# Mutating an antibody Fv against a Virgibacillus salinus protein

The target was a pectate lyase superfamily protein from Virgibacillus salinus, possibly a single domain of it.

Target sequence: MVVRFCDSNGNDIHEIETQDIIGIISACKGEAVVFPKGHYTYSNHILSFYSKNDDKMSEELIVYLNKS

Starting Fv, numbered sequentially along each chain: VH: QVQLLESGGKLVKPGGSLRLSCAASGFLFKYREMIWIRQAPGKGLEWISYISPKSDTIIYADSLMGRFTISRDNAKNSLYLQMNSLRTEDTAVYYCAREGNPSYYKKIPVNYNPHWGQGTLVTVSS VL: DIVMTQSPLSLPVTPGEPASISCRSSQSVVNSYGDTLLEWYLQKPGQSPQLLIYLVSNRKSGVPDRFSGSGSGTDFTLKISRVEAEDAGVYYCMQDKNNRYTFGGGTKVEIK

Predicted starting complex, target first:
Amino acid sequence: MVVRFCDSNGNDIHEIETQDIIGIISACKGEAVVFPKGHYTYSNHILSFYSKNDDKMSEELIVYLNKS
Amino acid sequence: QVQLLESGGKLVKPGGSLRLSCAASGFLFKYREMIWIRQAPGKGLEWISYISPKSDTIIYADSLMGRFTISRDNAKNSLYLQMNSLRTEDTAVYYCAREGNPSYYKKIPVNYNPHWGQGTLVTVSS
Amino acid sequence: DIVMTQSPLSLPVTPGEPASISCRSSQSVVNSYGDTLLEWYLQKPGQSPQLLIYLVSNRKSGVPDRFSGSGSGTDFTLKISRVEAEDAGVYYCMQDKNNRYTFGGGTKVEIK
């Protein structure tokens, strides 16, 4: 499953592939989420299942972060 | 950072063949829909082809009549366009692009960030 | 295919004045989920096209609020409330219903 990290405006920060969604969410809810671009704090997340057209359903976790 | 870099554009004679490449980095390429678009000198944008992440859906513009083949290699983060039976009207800058992914859940902003490469010039001339 | 018709083809604008660009689709661009798959792109001189507006009216992050999109049915409009010099370029509407993409013919915005 893909995890996409976004700022509060929906801009991409980073994306990873994981089999441990619960572990990623738990870690994000800690003190900070740190990237080379800067430090962030968890805001919320959504599990998104989408298909723009009649394509196969895609699934991803979107984690919204606030810049510290 | 997201990067798409097209290569392989050059001068070819009519009737010739050419393979374009697009190297992707900065995102999980194997999960993203990819497209090719071209632009003839001084003209508008023309879509060429679409390929799904697993290559199980491939669609071409009707005007190409089976002369072009889109493919991808997810292990190499690469998108390809094989062009055969080239004509002078195929002269254009060729762009690869990553499609944006809108969400079903519209109450919260979702990252919708299509990205275009810089393009590679194909010239078909005697 | 769905034909996208833009007008005008050329739009000279005085800096600080508004601009309006029209796009009409030959048929519905609404998908089975009720989303209207209409986008606006700007191609500045010597650059690749860049997204301004998606789903008719949503500004891409970083696009100034002087850009707005609207429309209903098959008629769509891009407005620039106060044109700036950096807004010069060719504007395209685009639809991608059923993963079949078609672009409008383009509107060249020139700053006078």
């Amino acid at each position: 499953m893909v995890v996409r990290f976004c700022d509060s405006n929906g801009n991409d920060i980073h994306e990873i592939e994981t089999q441990d969604i619960i572990g990623i969410i738990s870690a994000c809810k800690g003190e900070a989420v740190v990237f080379p671009k800067g430090h962030y704090t968890y805001s919320n997340h959504i599990l998104s299942f989408y298909s723009k057209n009649d394509d196969k359903m895609s699934e991803e976790l979107i984690v919204y972060l606030n810049k510290s | 950072q997201v990067q798409l870099l097209e290569s392989g554009g050059k001068l070819v004679k009519p009737g010739g063949s050419l393979r374009l490449s697009c190297a992707a980095s900065g995102f999980l390429f194997k999960y993203r829909e990819m497209i090719w678009i071209r632009q003839a000198p001084g003209k508008g944008l023309e879509w060429i082809s679409y390929i799904s992440p697993k290559s199980d859906t491939i669609i071409y513009a009707d005007s190409l009549m089976g002369r072009f083949t889109i493919s991808r290699d997810n292990a190499k983060n690469s998108l390809y366009l094989q062009m055969n039976s080239l004509r002078t009207e195929d002269t254009a800058v060729y762009y690869c692009a990553r499609e944006g992914n809108p969400s079903y859940y519209k109450k919260i902003p979702v990252n919708y960030n299509p990205h275009w490469g810089q393009g590679t010039l194909v010239t078909v001339s005697s | 295919d769905i034909v996208m018709t833009q007008s005008p083809l050329s739009l000279p604008v005085t800096p600080g004045e508004p601009a309006s660009i029209s796009c009409r689709s030959s048929q519905s661009v609404v998908n089975s989920y009720g989303d209207t798959l209409l986008e606006w792109y700007l191609q500045k001189p010597g650059q690749s096209p860049q997204l301004l507006i998606y789903l008719v009216s949503n500004r891409k992050s970083g696009v100034p609020d002087r850009f707005s999109g609207s429309g209903s049915g098959t008629d769509f409009t891009l407005k620039i409330s106060r044109v700036e010099a950096e807004d010069a370029g060719v504007y395209y509407c685009m639809q991608d219903k059923n993963n079949r993409y078609t672009f409008g013919g383009g509107t060249k915005v020139e700053i006078k």

All structures here were modeled, so every effect on binding is a prediction rather than a measurement.

## Heavy-chain Tyr31Asn

Introducing Tyr31Asn into the heavy chain decreased predicted affinity. In CDR-H1, the tyrosine had rested against target strand residues Val2 and Glu17 and hydrogen-bonded to Glu17. Asparagine kept the hydrogen bond but lost the packing, suggesting that the ring's broad surface mattered. The starting design remained the baseline.

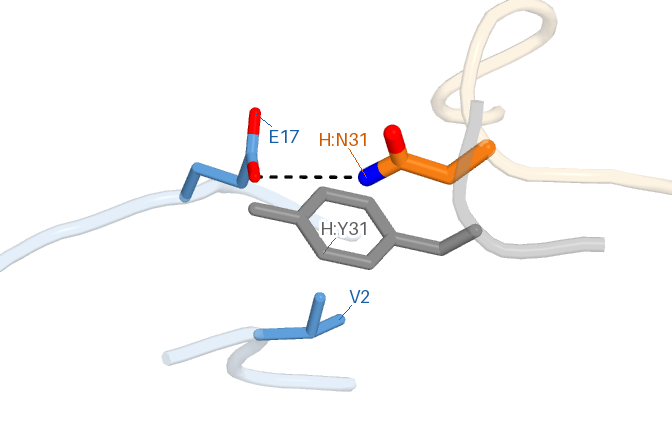
Heavy-chain Tyr31Asn, with the old side chain in gray, the new one in orange, and target Val2 and Glu17 in blue. Only one of the repeated predictions is pictured each time, with dashes for its possible hydrogen bonds; the discussion ignores those that don't recur across predictions.

## Heavy-chain Ile108Gln and light-chain Asn98His

Benchmarked against the baseline, the mutant with heavy-chain Ile108Gln and light-chain Asn98His ranked about equally for predicted binding. Glutamine gave up the CDR-H3 isoleucine's contact with target Tyr64, while heavy-chain Tyr105 gained a hydrogen bond to target Asn44. In CDR-L3, position 98 still bonded to target Asn53 through its backbone, which needs no particular side chain. Neither mutation was kept.

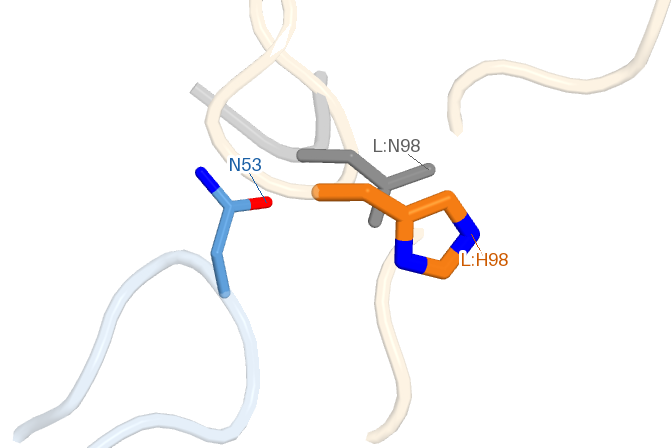
Light-chain Asn98His beside target Asn53.

## Light-chain Tyr33Asn

With Tyr33Asn on the light chain, computed affinity roughly matched the baseline. This CDR-L1 residue traded packing against target Ser51 for a hydrogen bond to that residue's backbone. Light-chain Asp35 also gained a hydrogen bond to target Tyr50, while heavy-chain Asn101 lost its packing there. The exchanges apparently balanced, and the baseline stood.

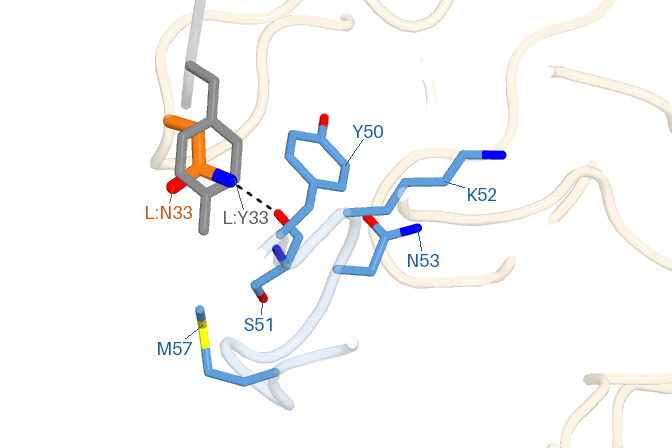
Light-chain Tyr33Asn with target Tyr50, Ser51, Lys52 and Asn53.

## Heavy-chain Tyr31Ala, Tyr50Phe and Ser103Gln, and light-chain Ser61Tyr

The modeled interaction of the mutant combining heavy-chain Tyr31Ala, Tyr50Phe and Ser103Gln with light-chain Ser61Tyr kept about the baseline's strength. Ala31 lost the hold on target Glu17 and only grazed Val2. Heavy-chain position 50 stayed clear of the target.

In CDR-H3, Gln103 replaced a hydrogen bond to target Ser48 with one to Glu60, and lay against Tyr50, Glu60 and Ile62. Light-chain Tyr61 switched its hydrogen bond from target Asn11 to Asn9 and covered both. These longer side chains may have offset the missing Tyr31 ring, but none of the mutations was carried forward.

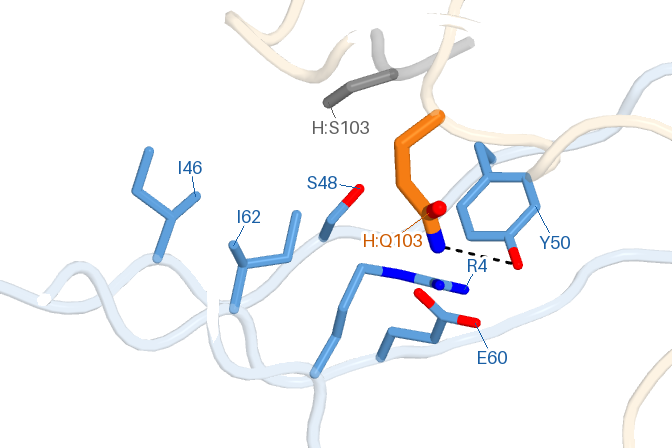
Heavy-chain Ser103Gln with target Ser48, Tyr50, Glu60 and Ile62.

## Heavy-chain Val110His

With heavy-chain Val110His in place, binding was expected to increase relative to the baseline. The CDR-H3 valine had brushed target Ile62 and Tyr64, and histidine made similarly faint contact with Arg4, Gly10 and Ile62. Such light contacts did not explain the gain. This mutant became the baseline.

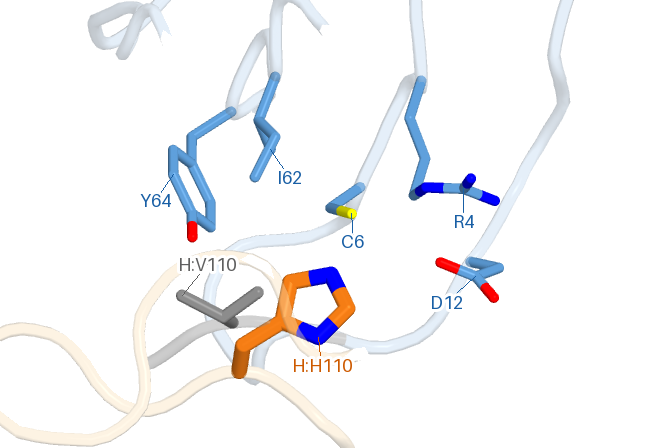
Heavy-chain Val110His with target Arg4, Ile62 and Tyr64.

## Heavy-chain Asn101Trp

Once heavy-chain Asn101Trp was made, the predicted interaction weakened. In the current baseline, this CDR-H3 asparagine only skimmed target Arg4, Tyr50 and Glu60, whereas tryptophan settled against Tyr50. The added contact did not account for the loss, though the large, rigid indole may have fitted poorly. The mutation was dropped.

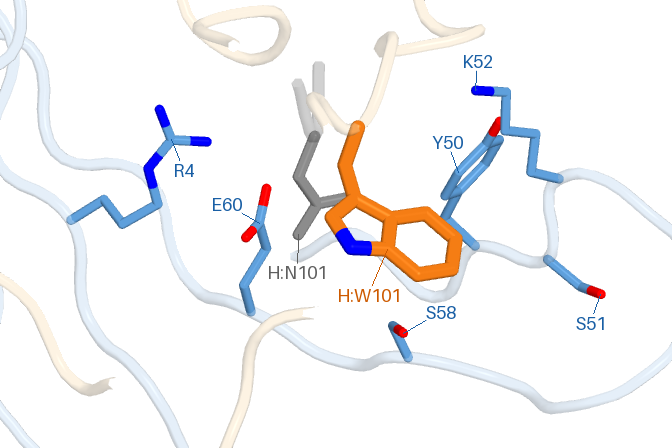
Heavy-chain Asn101Trp with target Arg4, Tyr50 and Glu60.

## Heavy-chain Tyr31Leu

Introducing Tyr31Leu into the heavy chain lowered predicted affinity. Leucine still met target Val2 but neither covered nor hydrogen-bonded to Glu17, and heavy-chain Leu28 lost its own contact with Val2. Asparagine had supplied only the polar part of tyrosine's role and leucine only some of the nonpolar part, so the site seemed to favor both together. Tyr31 stayed.

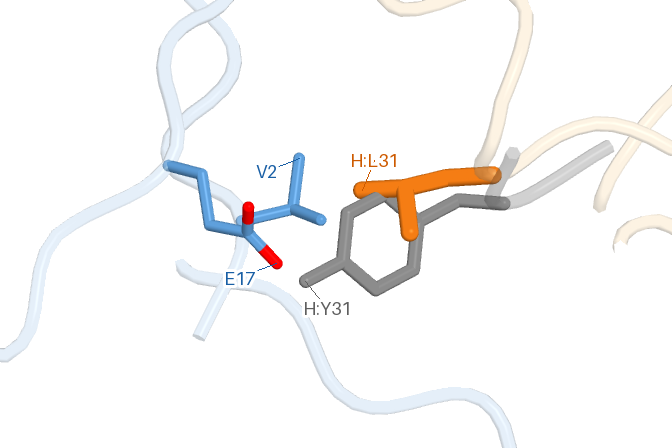
Heavy-chain Tyr31Leu with target Val2 and Glu17.

## Light-chain Tyr33Leu and Lys97Gln

Against the baseline, the mutant with light-chain Tyr33Leu and Lys97Gln ranked lower for predicted binding. Leu33 maintained contact with target Ser51 and added Asp54, while position 97 remained at the fringe of target Asn53. Neighboring light-chain Asp96 lost its backbone hydrogen bond to Asn53. That loss, or a nonpolar leucine beside an aspartate, could have been responsible. Both mutations were discarded.

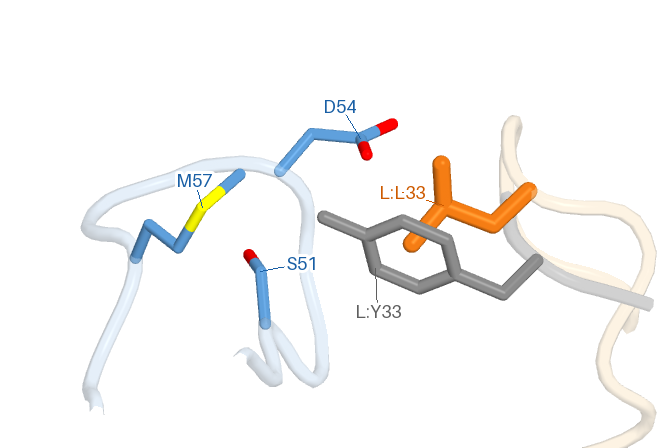
Light-chain Tyr33Leu with target Ser51, Asp54 and Met57.

## Heavy-chain Pro102His and light-chain Asn98His

With heavy-chain Pro102His and light-chain Asn98His, computed affinity stayed close to the baseline. The CDR-H3 proline had lightly touched target Tyr50. Histidine instead leaned on target Lys52, as did heavy-chain Glu99, and light-chain His98 again preserved the backbone bond to target Asn53. Extra packing around the lysine brought no evident benefit, and the baseline was unchanged.

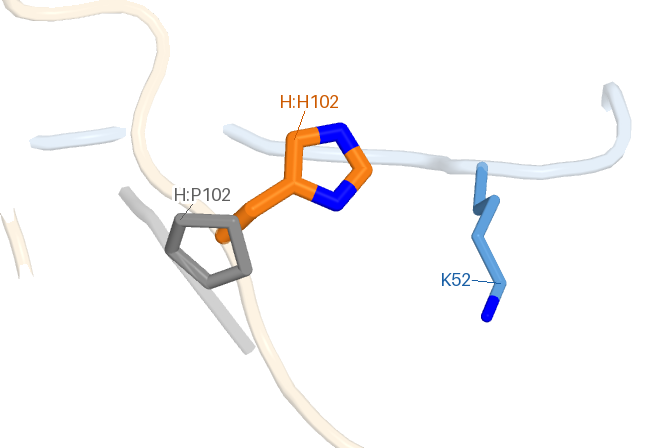
Heavy-chain Pro102His beside target Lys52.

## Light-chain Tyr33Phe and Asn99Gly

The modeled interaction of the light-chain Tyr33Phe and Asn99Gly mutant lost strength against the baseline. Phenylalanine sat against target Ser51 as tyrosine had. In CDR-L3, glycine replaced side-chain packing on target Asn53 with a backbone hydrogen bond, and light-chain Asp96 again lost its bond to that residue. Despite new heavy-chain contacts with target Cys6, Asp12 and Lys52, the disturbance around Asn53 may have dominated. Neither mutation was retained.

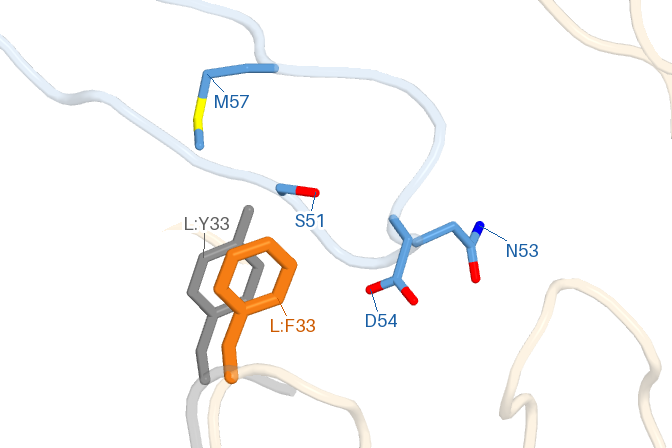
Light-chain Tyr33Phe with target Ser51, Asn53 and Asp54.

## Heavy-chain Lys54Asp and Thr57Lys

Given heavy-chain Lys54Asp and Thr57Lys together, binding was expected to rise above the baseline. Neither original CDR-H2 residue had made lasting contact with the target. Now Asp54 formed a salt bridge with target Lys56, and Lys57 formed one with target Asp55. Matching the adjacent, opposite charges of this target loop probably explained the gain, though neither mutation was tested alone. Both entered the baseline.

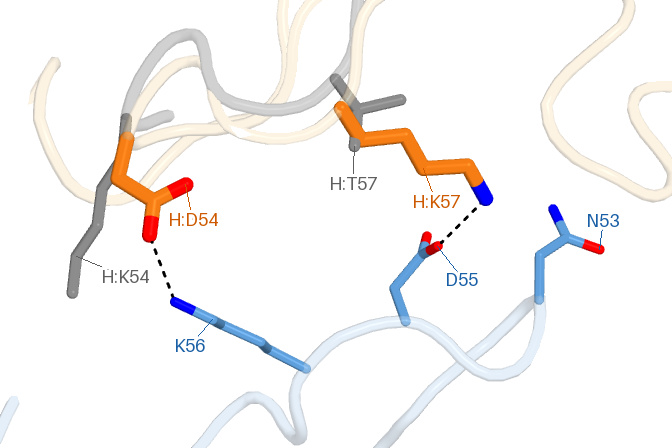
Heavy-chain Lys54Asp and Thr57Lys with target Asp55 and Lys56.

## Heavy-chain Asn101Leu

After heavy-chain Asn101Leu was made, the predicted interaction was essentially preserved. Asparagine had no persistent contact in this baseline, and leucine only grazed target Arg4, Tyr50, Ser58 and Glu60. Elsewhere, heavy-chain Tyr105 met target Ile46, heavy-chain Asn113 bonded to target Asp12, and heavy-chain Arg32 no longer sat near the like-charged target Arg4. Leucine seemed better tolerated than tryptophan, but was not adopted here.

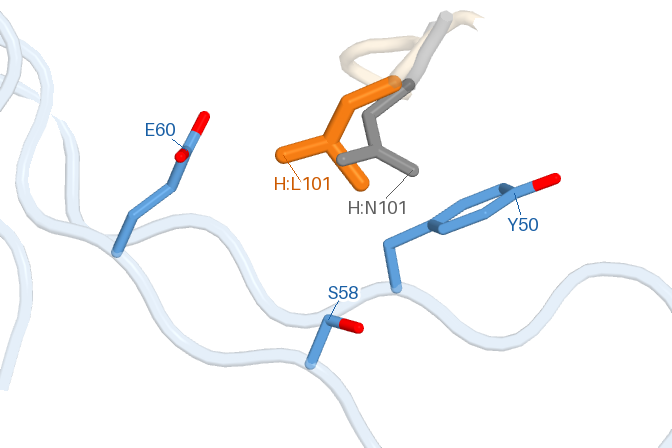
Heavy-chain Asn101Leu with target Tyr50, Ser58 and Glu60.

## Heavy-chain Tyr31Ser and Asn113Ser

Introducing Tyr31Ser and Asn113Ser into the heavy chain sharply decreased predicted affinity. Ser31 lost the packing and hydrogen bond at target Glu17 and scarcely reached Val2 and Glu15. Position 113 remained in marginal contact with target Asp12. A new salt bridge from heavy-chain Arg32 to target Glu15 did not compensate. Given the earlier single mutants, losing Tyr31 was the likelier cause, and the baseline held.

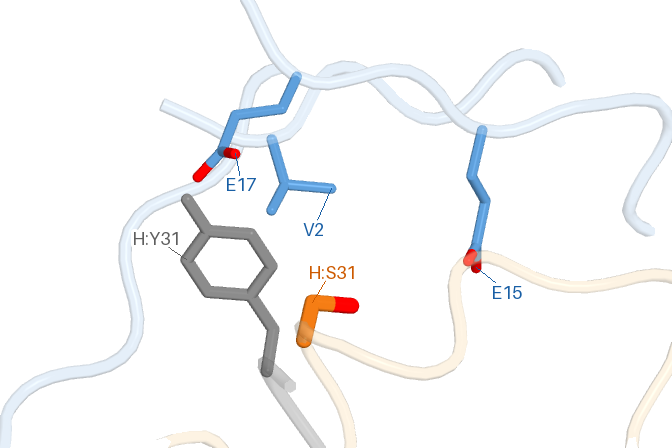
Heavy-chain Tyr31Ser with target Val2, Glu15 and Glu17.

## Heavy-chain Lys57Thr, Lys106Asn and His110Val, and light-chain Tyr33Asn

Compared with the baseline, the mutant carrying heavy-chain Lys57Thr, Lys106Asn and His110Val with light-chain Tyr33Asn ranked lower for predicted binding. Thr57 gave up the salt bridge to target Asp55, and Val110 exchanged a faint contact with target Gly10 for faint ones with Ile46 and Tyr64. Position 106 stayed off the target, while light-chain Asn33 bonded to the target Ser51 backbone. The reversions at 57 and 110 undid parts of earlier gains and were the natural suspects. The whole set was dropped.

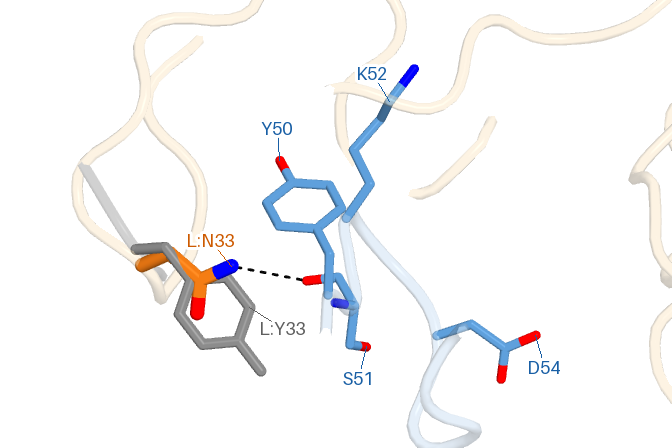
Light-chain Tyr33Asn with target Tyr50, Ser51, Lys52 and Asp54.

## Light-chain Tyr33Asn on the current baseline

With light-chain Tyr33Asn alone, computed affinity again roughly matched the baseline. Packing against target Ser51 gave way to a hydrogen bond with its backbone, and heavy-chain Tyr105 picked up contact with target Ile46. The mutation was not kept, but its neutrality suggested that the preceding loss had come from the heavy chain.

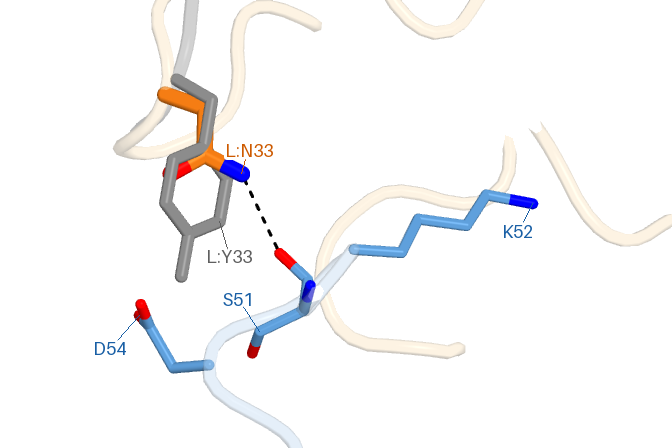
Light-chain Tyr33Asn with target Ser51, Lys52 and Asp54.

## Heavy-chain Asn101Leu and Lys106Asn, and light-chain Tyr33Asn and Asn98His

The modeled interaction of the mutant joining heavy-chain Asn101Leu and Lys106Asn with light-chain Tyr33Asn and Asn98His gained strength over the baseline. Leu101 now nestled against target Tyr50 and Glu60, where asparagine had made no stable contact, and position 106 remained uninvolved. Light-chain Asn33 bonded to the target Ser51 backbone, and His98 kept its backbone bond to target Asn53.

Along CDR-H3, hydrogen bonds appeared from the Pro102 backbone to target Arg4, from Asn111 to the target Gly10 backbone, and from Asn113 to target Asp12. Heavy-chain Arg32 also lost its unfavorable closeness to target Arg4. Since Asn101Leu and Tyr33Asn had each been neutral alone, the combination may have seated the loop better. All four mutations joined the baseline.

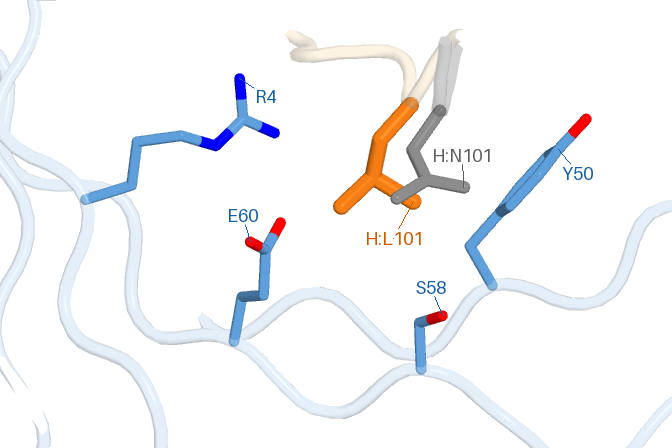
Heavy-chain Asn101Leu with target Arg4, Tyr50, Ser58 and Glu60.

## Heavy-chain Tyr104Ile and light-chain Asn33Tyr

With heavy-chain Tyr104Ile and light-chain Asn33Tyr, binding was expected to fall below the baseline. Position 104 lost its backbone hydrogen bond to target Tyr64, and light-chain Tyr33 returned to resting on target Ser51. Heavy-chain Ile108 gained contact with target Ile46, but Leu101, Pro102 and Asn111 lost their respective contacts with target Glu60, Arg4 and Gly10. This suggested a shift in CDR-H3 that could not be assigned to either mutation, and neither was kept.

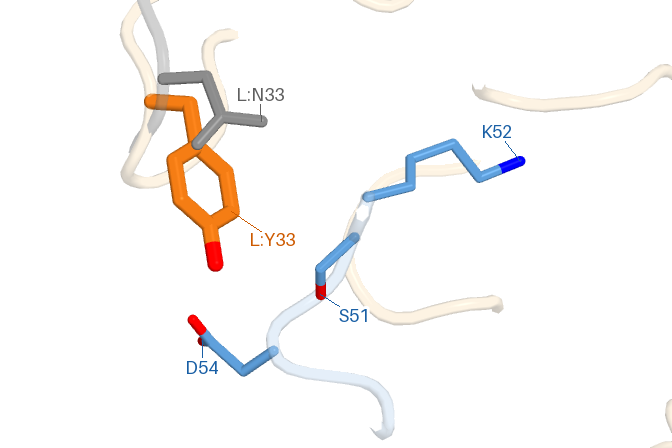
Light-chain Asn33Tyr with target Ser51, Lys52 and Asp54.

## Light-chain Leu37Phe

Once light-chain Leu37Phe was made, the predicted interaction was undermined. The CDR-L1 leucine had lain against target Lys52, and phenylalanine extended to Tyr50 as well. Heavy-chain Leu101 moved from target Tyr50 and Glu60 to Ser58, and heavy-chain Pro102 lost its bond to target Arg4. Target Asp55 gained a hydrogen bond from heavy-chain Tyr50 but also came near the like-charged heavy-chain Glu99. The larger ring probably crowded CDR-H3, and Leu37 was retained.

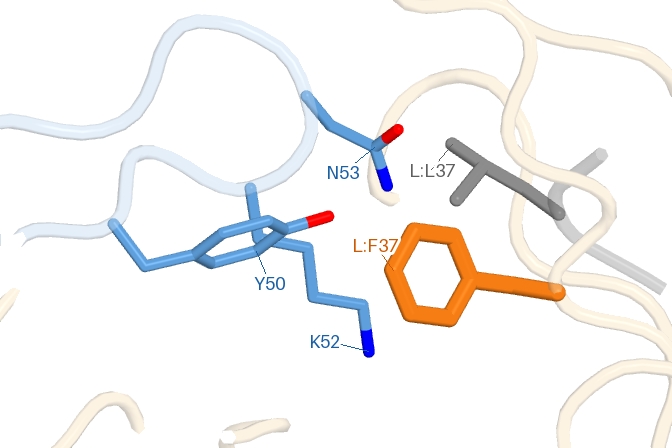
Light-chain Leu37Phe with target Tyr50, Lys52 and Asn53.

## What the predictions favored against this target

The best design carried heavy-chain Lys54Asp, Thr57Lys, Asn101Leu, Lys106Asn and Val110His, with light-chain Tyr33Asn and Asn98His. Its predicted binding was far better than that of the starting design, although the modeled interface was only moderately confident.

Final sequence: VH: QVQLLESGGKLVKPGGSLRLSCAASGFLFKYREMIWIRQAPGKGLEWISYISPDSDKIIYADSLMGRFTISRDNAKNSLYLQMNSLRTEDTAVYYCAREGLPSYYNKIPHNYNPHWGQGTLVTVSS VL: DIVMTQSPLSLPVTPGEPASISCRSSQSVVNSNGDTLLEWYLQKPGQSPQLLIYLVSNRKSGVPDRFSGSGSGTDFTLKISRVEAEDAGVYYCMQDKHNRYTFGGGTKVEIK

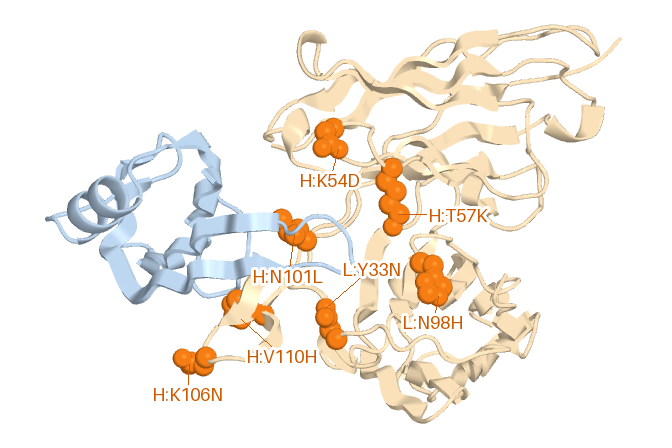
The final complex, with the target in pale blue, the binder in pale orange, and side chains that differ from the start as orange spheres.

On the target strands bearing Val2 and Glu17, the predictions favored heavy-chain Tyr31, which provided both a ring and a hydrogen bond. Beside it, Leu28 covered target Val2 and Glu15 through Glu17, and Lys30 formed a salt bridge with Glu17.

At the target loop from Ser51 to Lys56, they favored complementary charges and polar partners. Heavy-chain Asp54 and Lys57 paired with target Lys56 and Asp55, while heavy-chain Glu99 and light-chain Asp96, never mutated, held target Lys52. Light-chain Asn33 and Asn99 hydrogen-bonded to the same loop.

In CDR-H3, they favored a medium-sized leucine at 101 against target Tyr50 and Glu60, though only in combination, and histidine at 110. In the final model, that histidine bonded to the target backbone from Ser8 to Gly10 and lay against Tyr64.

The predictions argued against smaller residues at heavy-chain 31 and bulky rings at heavy-chain 101 or light-chain 37. Less directly, they also disfavored changes that loosened the CDR-L3 hold on target Asn53 or the CDR-H3 hydrogen bonds to target Arg4, Gly10 and Tyr64.